# Notebook: a 70-residue minibinder against a zinc ribbon protein

The target is a zinc ribbon domain-containing protein from Streptomycetaceae.

Target sequence: MSAVDAVDAVSVPGAGGAVAALEAPPVPCPLCRVPADPVTLRCPSCREDLSVLFRLRYAGRIDYNRALEALAAGEGPLALGLLHRAVAAEPGLRPARDLLESLGGAGPEGGEPVGREGDTP

Starting binder: SDIIDRLERILEEAERILSSPSLSNKEKHREIMKILAPVLMEIENISPDKFREVARLRRKMEDIVERLRQ

Predicted starting complex, target first:
Amino acid sequence: MSAVDAVDAVSVPGAGGAVAALEAPPVPCPLCRVPADPVTLRCPSCREDLSVLFRLRYAGRIDYNRALEALAAGEGPLALGLLHRAVAAEPGLRPARDLLESLGGAGPEGGEPVGREGDTP
Amino acid sequence: SDIIDRLERILEEAERILSSPSLSNKEKHREIMKILAPVLMEIENISPDKFREVARLRRKMEDIVERLRQ
């Protein structure tokens, strides 16, 4: 029944198996300089909510990880949109670029010609 | 209309808050997070043709927040 088997791993057809979610380490509190709690995203010292800062810092990885969840739920169009957004936010995020490419998404182009595969005989 | 215009206006307000002589760094942080939080929810649903400009504006937001760390 479970489509996603392991912690954060997702089966992806073009990737030769499961791909793993990317790590997003806790951000340091700008006031207290201690790391945020990784679950609550609050500073353990001053209790400030650091979730906005976390989302600013890791926008690309967050979108990538959500794309993995969308794939596990069978929502291909959502996953492609999330991967395009992840690559725009973090162009050097190789796992997102590789996954987008493996799904046959025409990421940079936005759309591919119907029924065309390029160099097929 | 206007998620890009809203982001730019929010960045202008964030700069004004950052420059306030009457707010402590803690108060500046809270005020800036209050104006950023709603827009970050909105940018999760933007059209793909705006992704690059939104990414640019997001990086400016990060720069503002980093300046609070001083």

All structures and changes in binding described here are computed, taken from a structure prediction model's view of the interface and not from laboratory measurement.

## 1. Serine in place of Glu44

Glu44 lies on the binder's helix 2, where its side chain forms a salt bridge with the target's Arg66 and its backbone hydrogen-bonds to the target's Arg85. The substitution swaps the acid for a small, neutral side chain.

Predicted affinity falls, and the working design stays as it was. The model cannot place the serine version with confidence, so its contacts explain little. Losing a negative charge beside Arg66 is one possible cause.

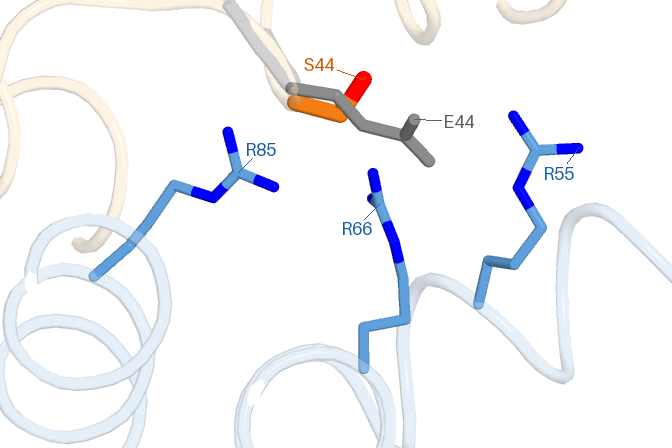
Serine in place of Glu44, with the variant laid onto the earlier design's pose: old side chain gray, new one orange, and the target's Arg55, Arg66 and Arg85 blue. Only one of the repeated predictions is pictured each time, with dashes for its possible hydrogen bonds; only those that persist from model to model count as bonds in the text.

## 2. Alanine in place of Arg69

Arg69, near the end of the binder's helix 3, rests against the target's Pro30. Its backbone hydrogen-bonds to the target's Arg33, whose positive charge also sits close to its own.

Predicted binding is improved, and alanine enters the working design. Ala69 itself holds no steady contact. Elsewhere, binder Pro48 now meets the target's Gly81, and binder Arg58 pairs with the target's Asp63. Relief from the clash of like charges at Arg33 probably helps.

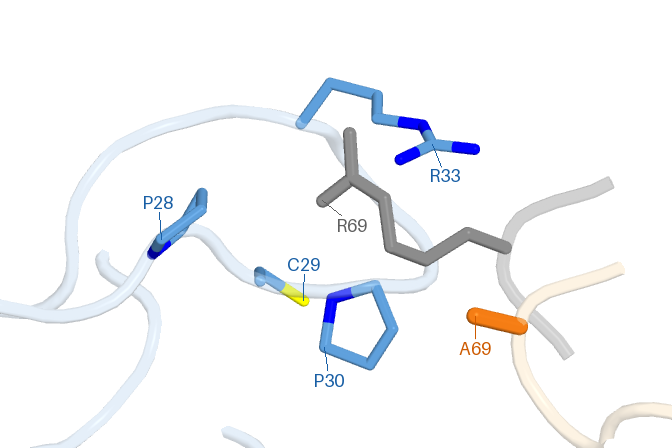
Alanine in place of Arg69, near the target's Pro28, Cys29, Pro30 and Arg33.

## 3. Glutamate in place of Phe51

Phe51, early in the binder's helix 3, lays its aromatic ring against the target's His84 and Arg85. Glutamate is acidic and has no ring.

The substitution is disfavored by the calculation, so Phe51 is kept. Glu51 only grazes the target's His84 and Ala88, and binder Ala55 loses its contact with Ala88. The likely cost is the ring's broad contact, which the acid does not replace.

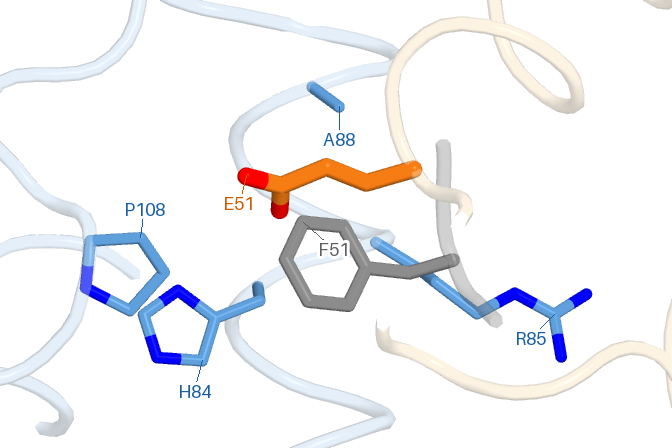
Glutamate in place of Phe51, near the target's His84, Arg85, Ala88 and Pro108.

## 4. Aspartate in place of Met41

Met41, on the binder's helix 2, has no steady contact with the target. The substitution puts a short acid there.

Predicted affinity rises, and Asp41 joins the working design. It forms a salt bridge with the target's Arg55. A new pairing of opposite charges, made where nothing was being used, is the likely reason.

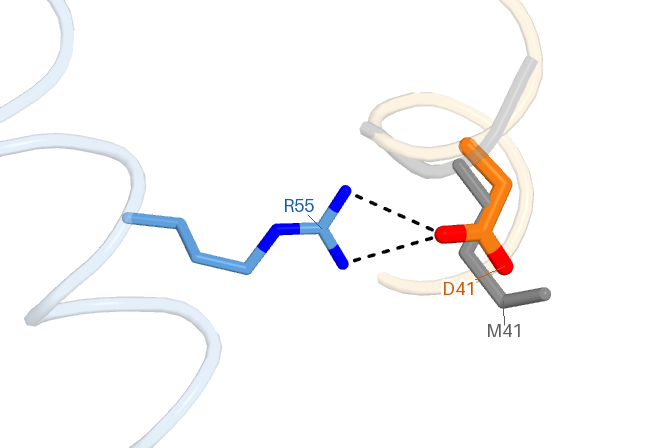
Aspartate in place of Met41, near the target's Arg55.

## 5. Aspartate in place of Phe51

Position 51 is tried again, with phenylalanine still resting on the target's His84 and Arg85. Aspartate is a shorter acid than the glutamate of round 3.

Predicted binding is reduced, and Phe51 stays. Asp51 comes only marginally close to Arg85, although binder His29 gains contact with the target's Pro30. As with glutamate, a negative charge near Arg85 does not seem to make up for the missing ring.

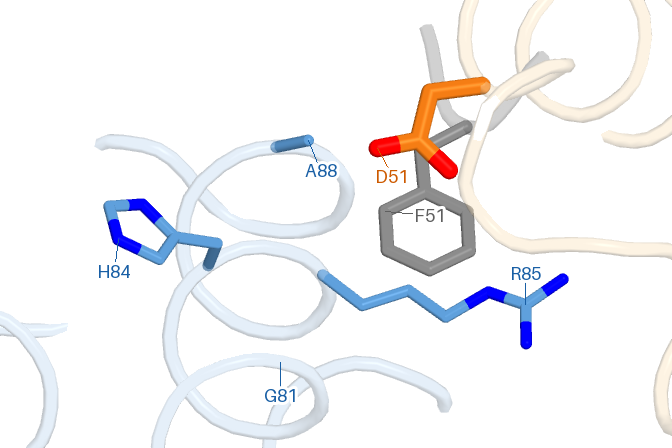
Aspartate in place of Phe51, near the target's Gly81, His84, Arg85 and Ala88.

## 6. Valine in place of Ile43

Ile43, on the binder's helix 2, has only a slight contact with the target's Arg85. Valine is also greasy, but a little smaller.

Predicted affinity is essentially unchanged, and the working design keeps isoleucine. Val43 has the same slight contact with Arg85, as might be expected when two similar side chains trade places at the margin of an interface.

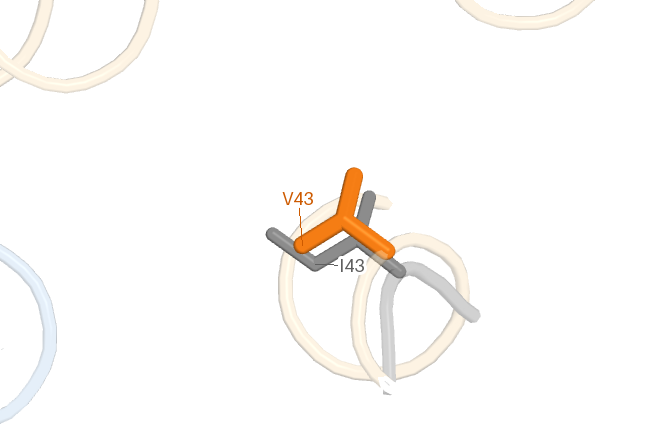
Valine in place of Ile43, with no target residue close enough to be drawn.

## 7. Glutamate in place of Leu40, tyrosine in place of Asp41, glutamate in place of Arg58

Leu40, on the binder's helix 2, sits against the target's Val52, Arg55 and Leu56. Its neighbor Asp41 pairs with Arg55, and Arg58 on helix 3 lies over Leu56 and Ala59.

Predicted binding drops heavily, and none of the three is kept. No trustworthy placement emerges for the new side chains. A charge in Leu40's greasy contact and the loss of Asp41's salt bridge are both plausible causes, but the round cannot separate them.

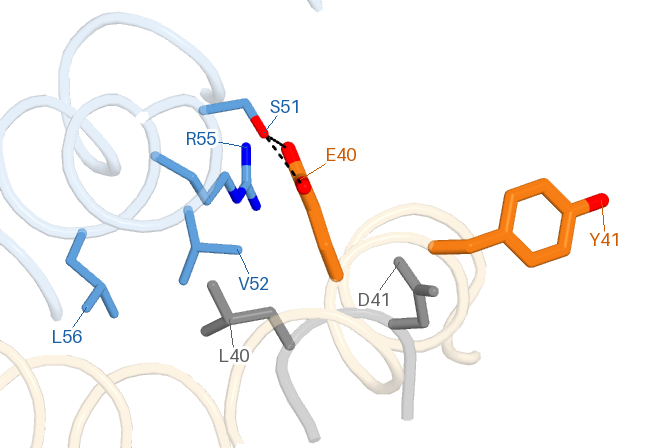
Glutamate in place of Leu40 and tyrosine in place of Asp41, near the target's Ser51, Val52, Arg55 and Leu56.

## 8. Aspartate in place of Met61

Met61, on the binder's helix 3, presses against the target's Leu56, one greasy side chain on another. Aspartate is short and charged.

The calculation strongly disfavors this substitution, and Met61 remains. The model is unsure where the variant sits. Setting a charge against Leu56 with no partner for it is the probable fault.

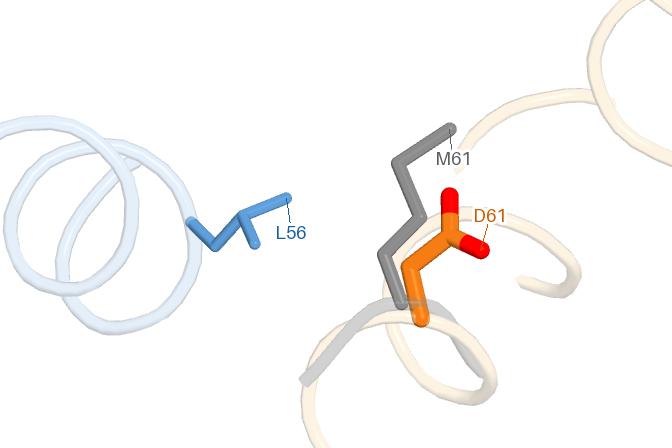
Aspartate in place of Met61, near the target's Leu56.

## 9. Tyrosine in place of Ala37, valine in place of Arg58, isoleucine in place of Val65

Ala37, on the binder's helix 2, lightly meets the target's Val52 and Arg55. On helix 3, Arg58 covers Leu56 and Ala59, and Val65 rests on Leu53.

Predicted affinity is far lower, and the working design is unchanged. The binder takes up a different pose: Tyr37 reaches the target's Pro91, Val58 touches Val52 and Leu56, and Ile65 merely brushes Arg85. The bulk of tyrosine at a close-fitting spot may be what shifts it, but no single substitution can be blamed.

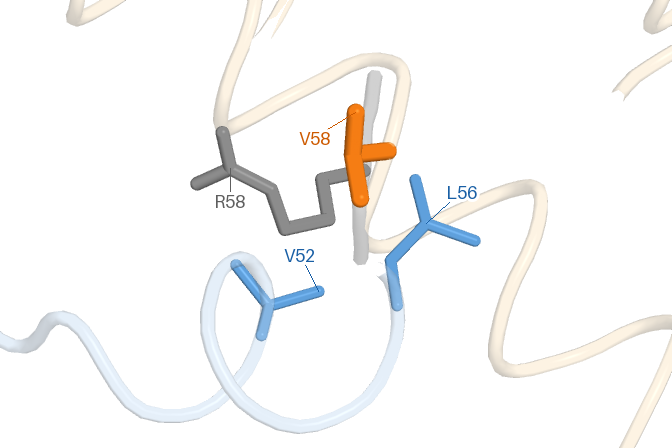
Valine in place of Arg58, with the old binder laid onto the new pose, near the target's Val52 and Leu56.

## 10. Proline in place of Lys26, glutamine in place of Arg59, alanine in place of Glu62

Lys26 opens the contact on the binder's helix 2, lightly meeting the target's Leu31, Cys46 and Glu48. On helix 3, Arg59 skims Ala88 and Ala89, while Glu62 lies along Leu56 and Arg57.

Predicted binding is much reduced, and all three original residues stay. Pro26 still touches Leu31, and Gln59's side chain hydrogen-bonds to the backbone of Ala88, but Ala62 has no steady contact. Losing Lys26's positive charge near Glu48 and Glu62's contacts may both matter; their shares are unknown.

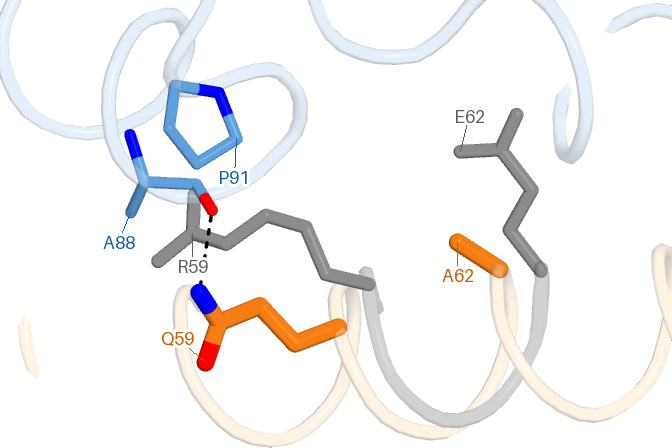
Glutamine in place of Arg59 and alanine in place of Glu62, with the old binder laid onto the new pose, near the target's Ala88 and Pro91.

## 11. Lysine in place of Ala69

Ala69, carried forward from round 2, now touches the target's Pro30. Lysine would return a long, positively charged side chain to the position.

Predicted affinity falls sharply, and alanine is retained. The lysine version has no reliable placement. The result agrees with round 2: positive charge seems unwelcome near the target's Arg33.

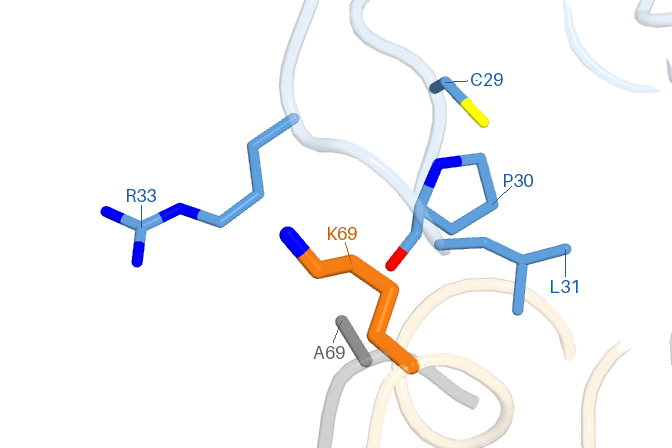
Lysine in place of Ala69, with the variant laid onto the earlier design's pose, near the target's Cys29, Pro30, Leu31 and Arg33.

## 12. Methionine in place of Arg59

Arg59, on the binder's helix 3, has only light contact with the target's Ala88 and Ala89. Methionine is uncharged and greasy.

Predicted binding is reduced, and Arg59 stays. Met59 finds no steady contact, though binder Ala69 gains a backbone hydrogen bond to the target's Arg33. The lost contacts were slight, so they explain the result only in part.

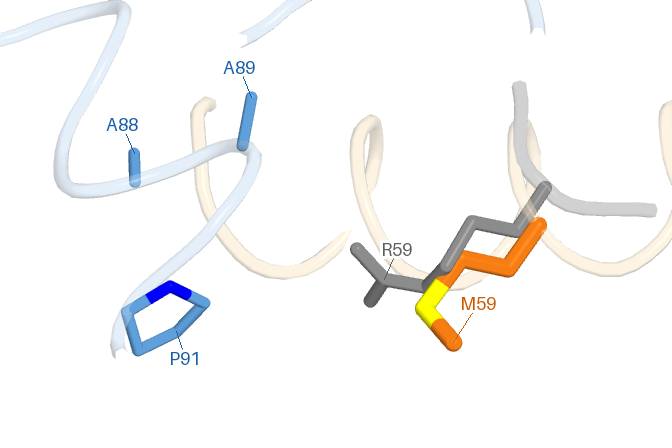
Methionine in place of Arg59, near the target's Ala88, Ala89 and Pro91.

## 13. Lysine in place of Arg52, leucine in place of Ala55, glutamate in place of Arg58

All three positions are on the binder's helix 3. Arg52 lightly meets the target's Ala88 and Glu109, Ala55 skims Ala88 and Ala89, and Arg58 covers Leu56 and Ala59.

The combination is disfavored by the calculation, and the working design stands. Lys52 loses steady contact, Leu55 gains none, and Glu58 keeps only a loose hold near Leu56, Ala59 and Ala89. Binder Phe51 also leaves His84. The weaker contact at position 58 may contribute, but the round does not isolate it.

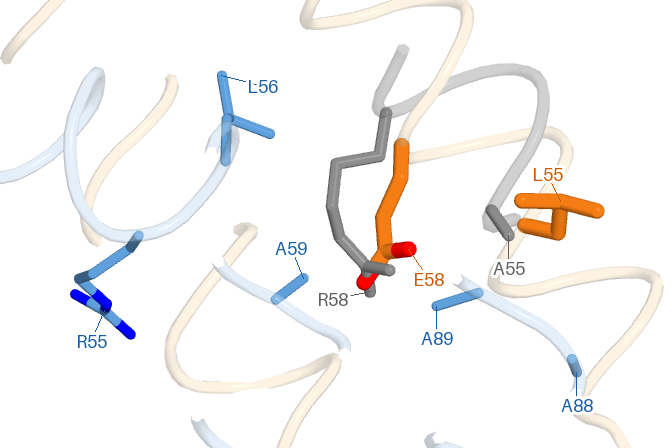
Glutamate in place of Arg58 and leucine in place of Ala55, near the target's Arg55, Leu56, Ala59, Ala88 and Ala89.

## 14. Isoleucine in place of Met33

Met33, on the binder's helix 2, rests on the target's Val52. Isoleucine is greasy too, but shorter and branched.

Predicted affinity is lower, and methionine is kept. Ile33 holds Val52 and even adds Leu53, so the local contacts do not explain the loss. Binder Glu44 gives up its salt bridge with Arg66, which may or may not be the cause.

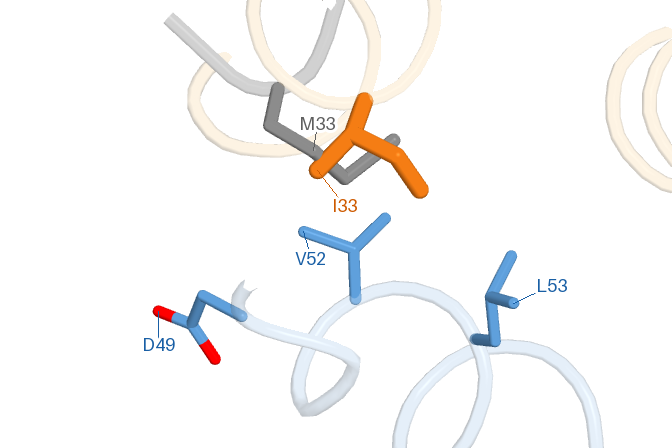
Isoleucine in place of Met33, near the target's Asp49, Val52 and Leu53.

## 15. Tyrosine in place of Asp41, lysine in place of Glu44, arginine in place of Met61

Asp41 pairs with the target's Arg55. Glu44 forms salt bridges with Arg55, Arg66 and Arg85, though its charge also lies near Asp63. Met61 covers Leu56.

Predicted binding is far weaker, and nothing is carried forward. The new side chains cannot be placed with confidence. Lysine sets positive charge among the target's arginines, and arginine puts charge against Leu56; either could hurt, and the round does not say which does.

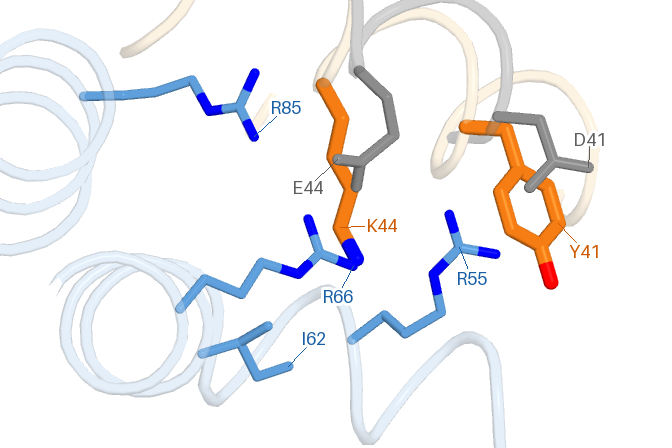
Lysine in place of Glu44 and tyrosine in place of Asp41, with the variant laid onto the earlier design's pose, near the target's Arg55, Ile62, Arg66 and Arg85.

## 16. Glutamine in place of Arg58

Arg58, on the binder's helix 3, lies over the target's Leu56 and Ala59. Glutamine is polar and fairly long, but neutral.

Predicted affinity rises, and Gln58 enters the working design. It keeps the contact with Leu56 and gives up the one with Ala59. Since this part of the target is rich in arginine, shedding a positive charge while keeping some reach is a plausible benefit.

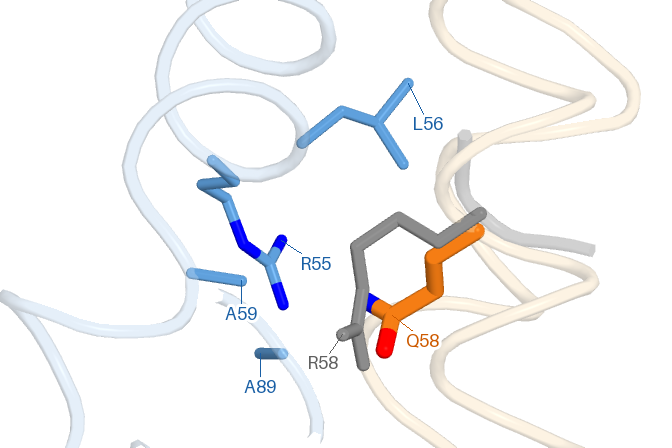
Glutamine in place of Arg58, near the target's Arg55, Leu56, Ala59 and Ala89.

## 17. Glutamate in place of Ala37

Ala37, on the binder's helix 2, sits lightly by the target's Val52 and Arg55. Glutamate is larger and brings a negative charge.

Predicted binding is reduced, and alanine stays. Glu37 presses on Val52 but forms no salt bridge with Arg55, and binder Lys26 loses its hydrogen bond to the backbone of Cys46. A bulky, charged group against greasy Val52 is the likely problem.

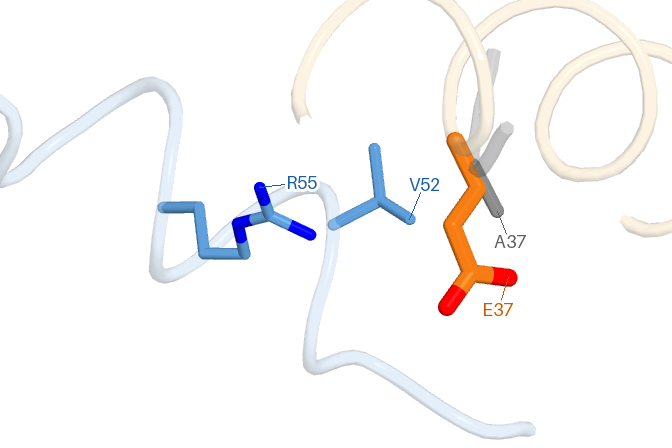
Glutamate in place of Ala37, near the target's Val52 and Arg55.

## 18. Glycine in place of Ala37, alanine in place of Glu44, asparagine in place of Phe51

Ala37 lightly meets the target's Val52 and Arg55. Glu44 pairs with Arg55 and Arg66, and Phe51 lies on His84 and Arg85.

The combination is favored by the calculation, and all three substitutions are carried forward. Gly37 keeps the light contacts. Asn51's side chain hydrogen-bonds to Arg85 and to the backbone of Gly81. Ala44 loses the salt bridges, but its backbone bonds to Arg66, while the backbones of binder Ile46 and Ser47 bond to Arg85. Some older contacts disappear, including Leu36 with Val52. Asparagine's new hydrogen bonds may offset the lost ring, but the gain belongs to the set.

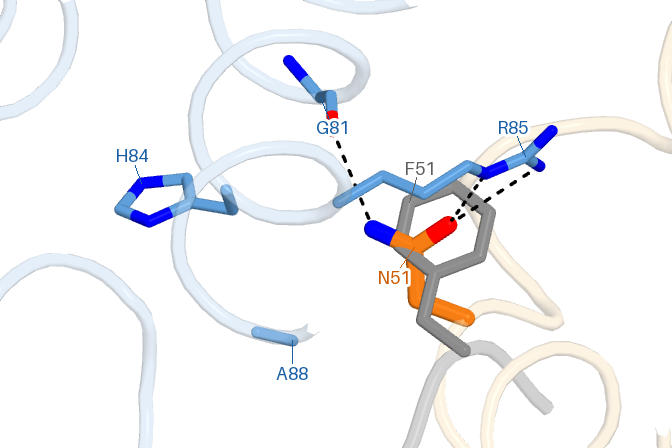
Asparagine in place of Phe51, near the target's Gly81, His84, Arg85 and Ala88.

## 19. Leucine in place of Ile46

Ile46 is in the loop between the binder's helices 2 and 3, where its backbone hydrogen-bonds to the target's Arg85. Leucine is a greasy side chain of equal size.

Predicted affinity is about the same, and isoleucine remains. The hydrogen bond survives, which makes sense because the backbone supplies it. Binder Pro48 loses contact with the target's Leu82, with no clear effect.

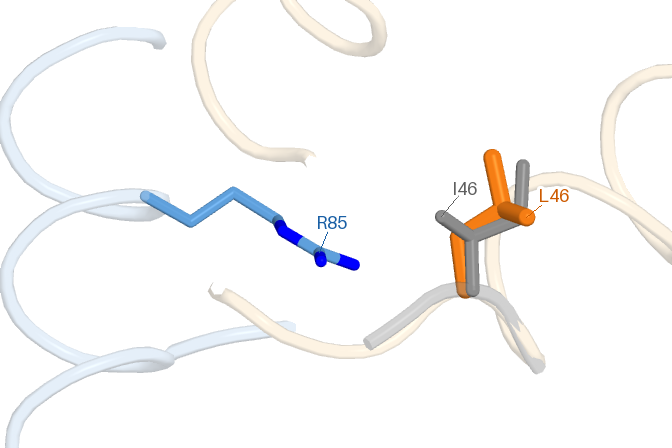
Leucine in place of Ile46, near the target's Arg85.

## The design after these rounds

The best design is the working design from round 18. It carries Gly37, Asp41, Ala44, Asn51, Gln58 and Ala69, and its predicted binding is far better than the starting binder's.

Final binder: SDIIDRLERILEEAERILSSPSLSNKEKHREIMKILGPVLDEIANISPDKNREVARLQRKMEDIVERLAQ

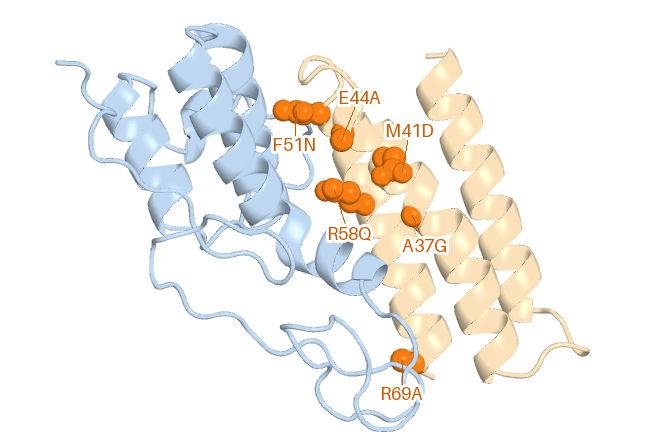
The whole final complex, with the target pale blue, the binder pale orange, and the side chains that differ from the start as orange spheres.

## What this target wants from a binder

The predictions favor a greasy center. Binder Met33, Leu40, Met61 and Val65 cover the target's Val52, Leu53 and Leu56. Met61 has the clearest support, since aspartate alone there is strongly disfavored. Leu40 was changed only alongside other residues, and even isoleucine for Met33 costs something.

Around that center, charge should match the target. An acid at position 41 suits Arg55, a gain seen in isolation. Lys26 and Arg30 form salt bridges with Glu48 in the final model, though neither was tested alone. Near Arg33, position 69 favors small, neutral alanine over arginine or lysine. Position 58 favors neutral glutamine over arginine; valine and glutamate appeared there only in losing combinations. Arg59 is better left in place than changed to methionine, for reasons the contacts only partly show.

Position 37 calls for a small residue: glutamate alone is disfavored, while glycine came with a favorable set. At position 51, either acid is worse than phenylalanine. Asparagine looks promising beside Gly81 and Arg85, but it was never tested alone. Position 44 remains unsettled, because serine alone lowers predicted affinity while alanine belongs to the favorable set. Positions 43 and 46 tolerate a similar greasy residue.

What to avoid, then, is charge against the greasy center, added positive charge near the target's arginines, and bulk at position 37.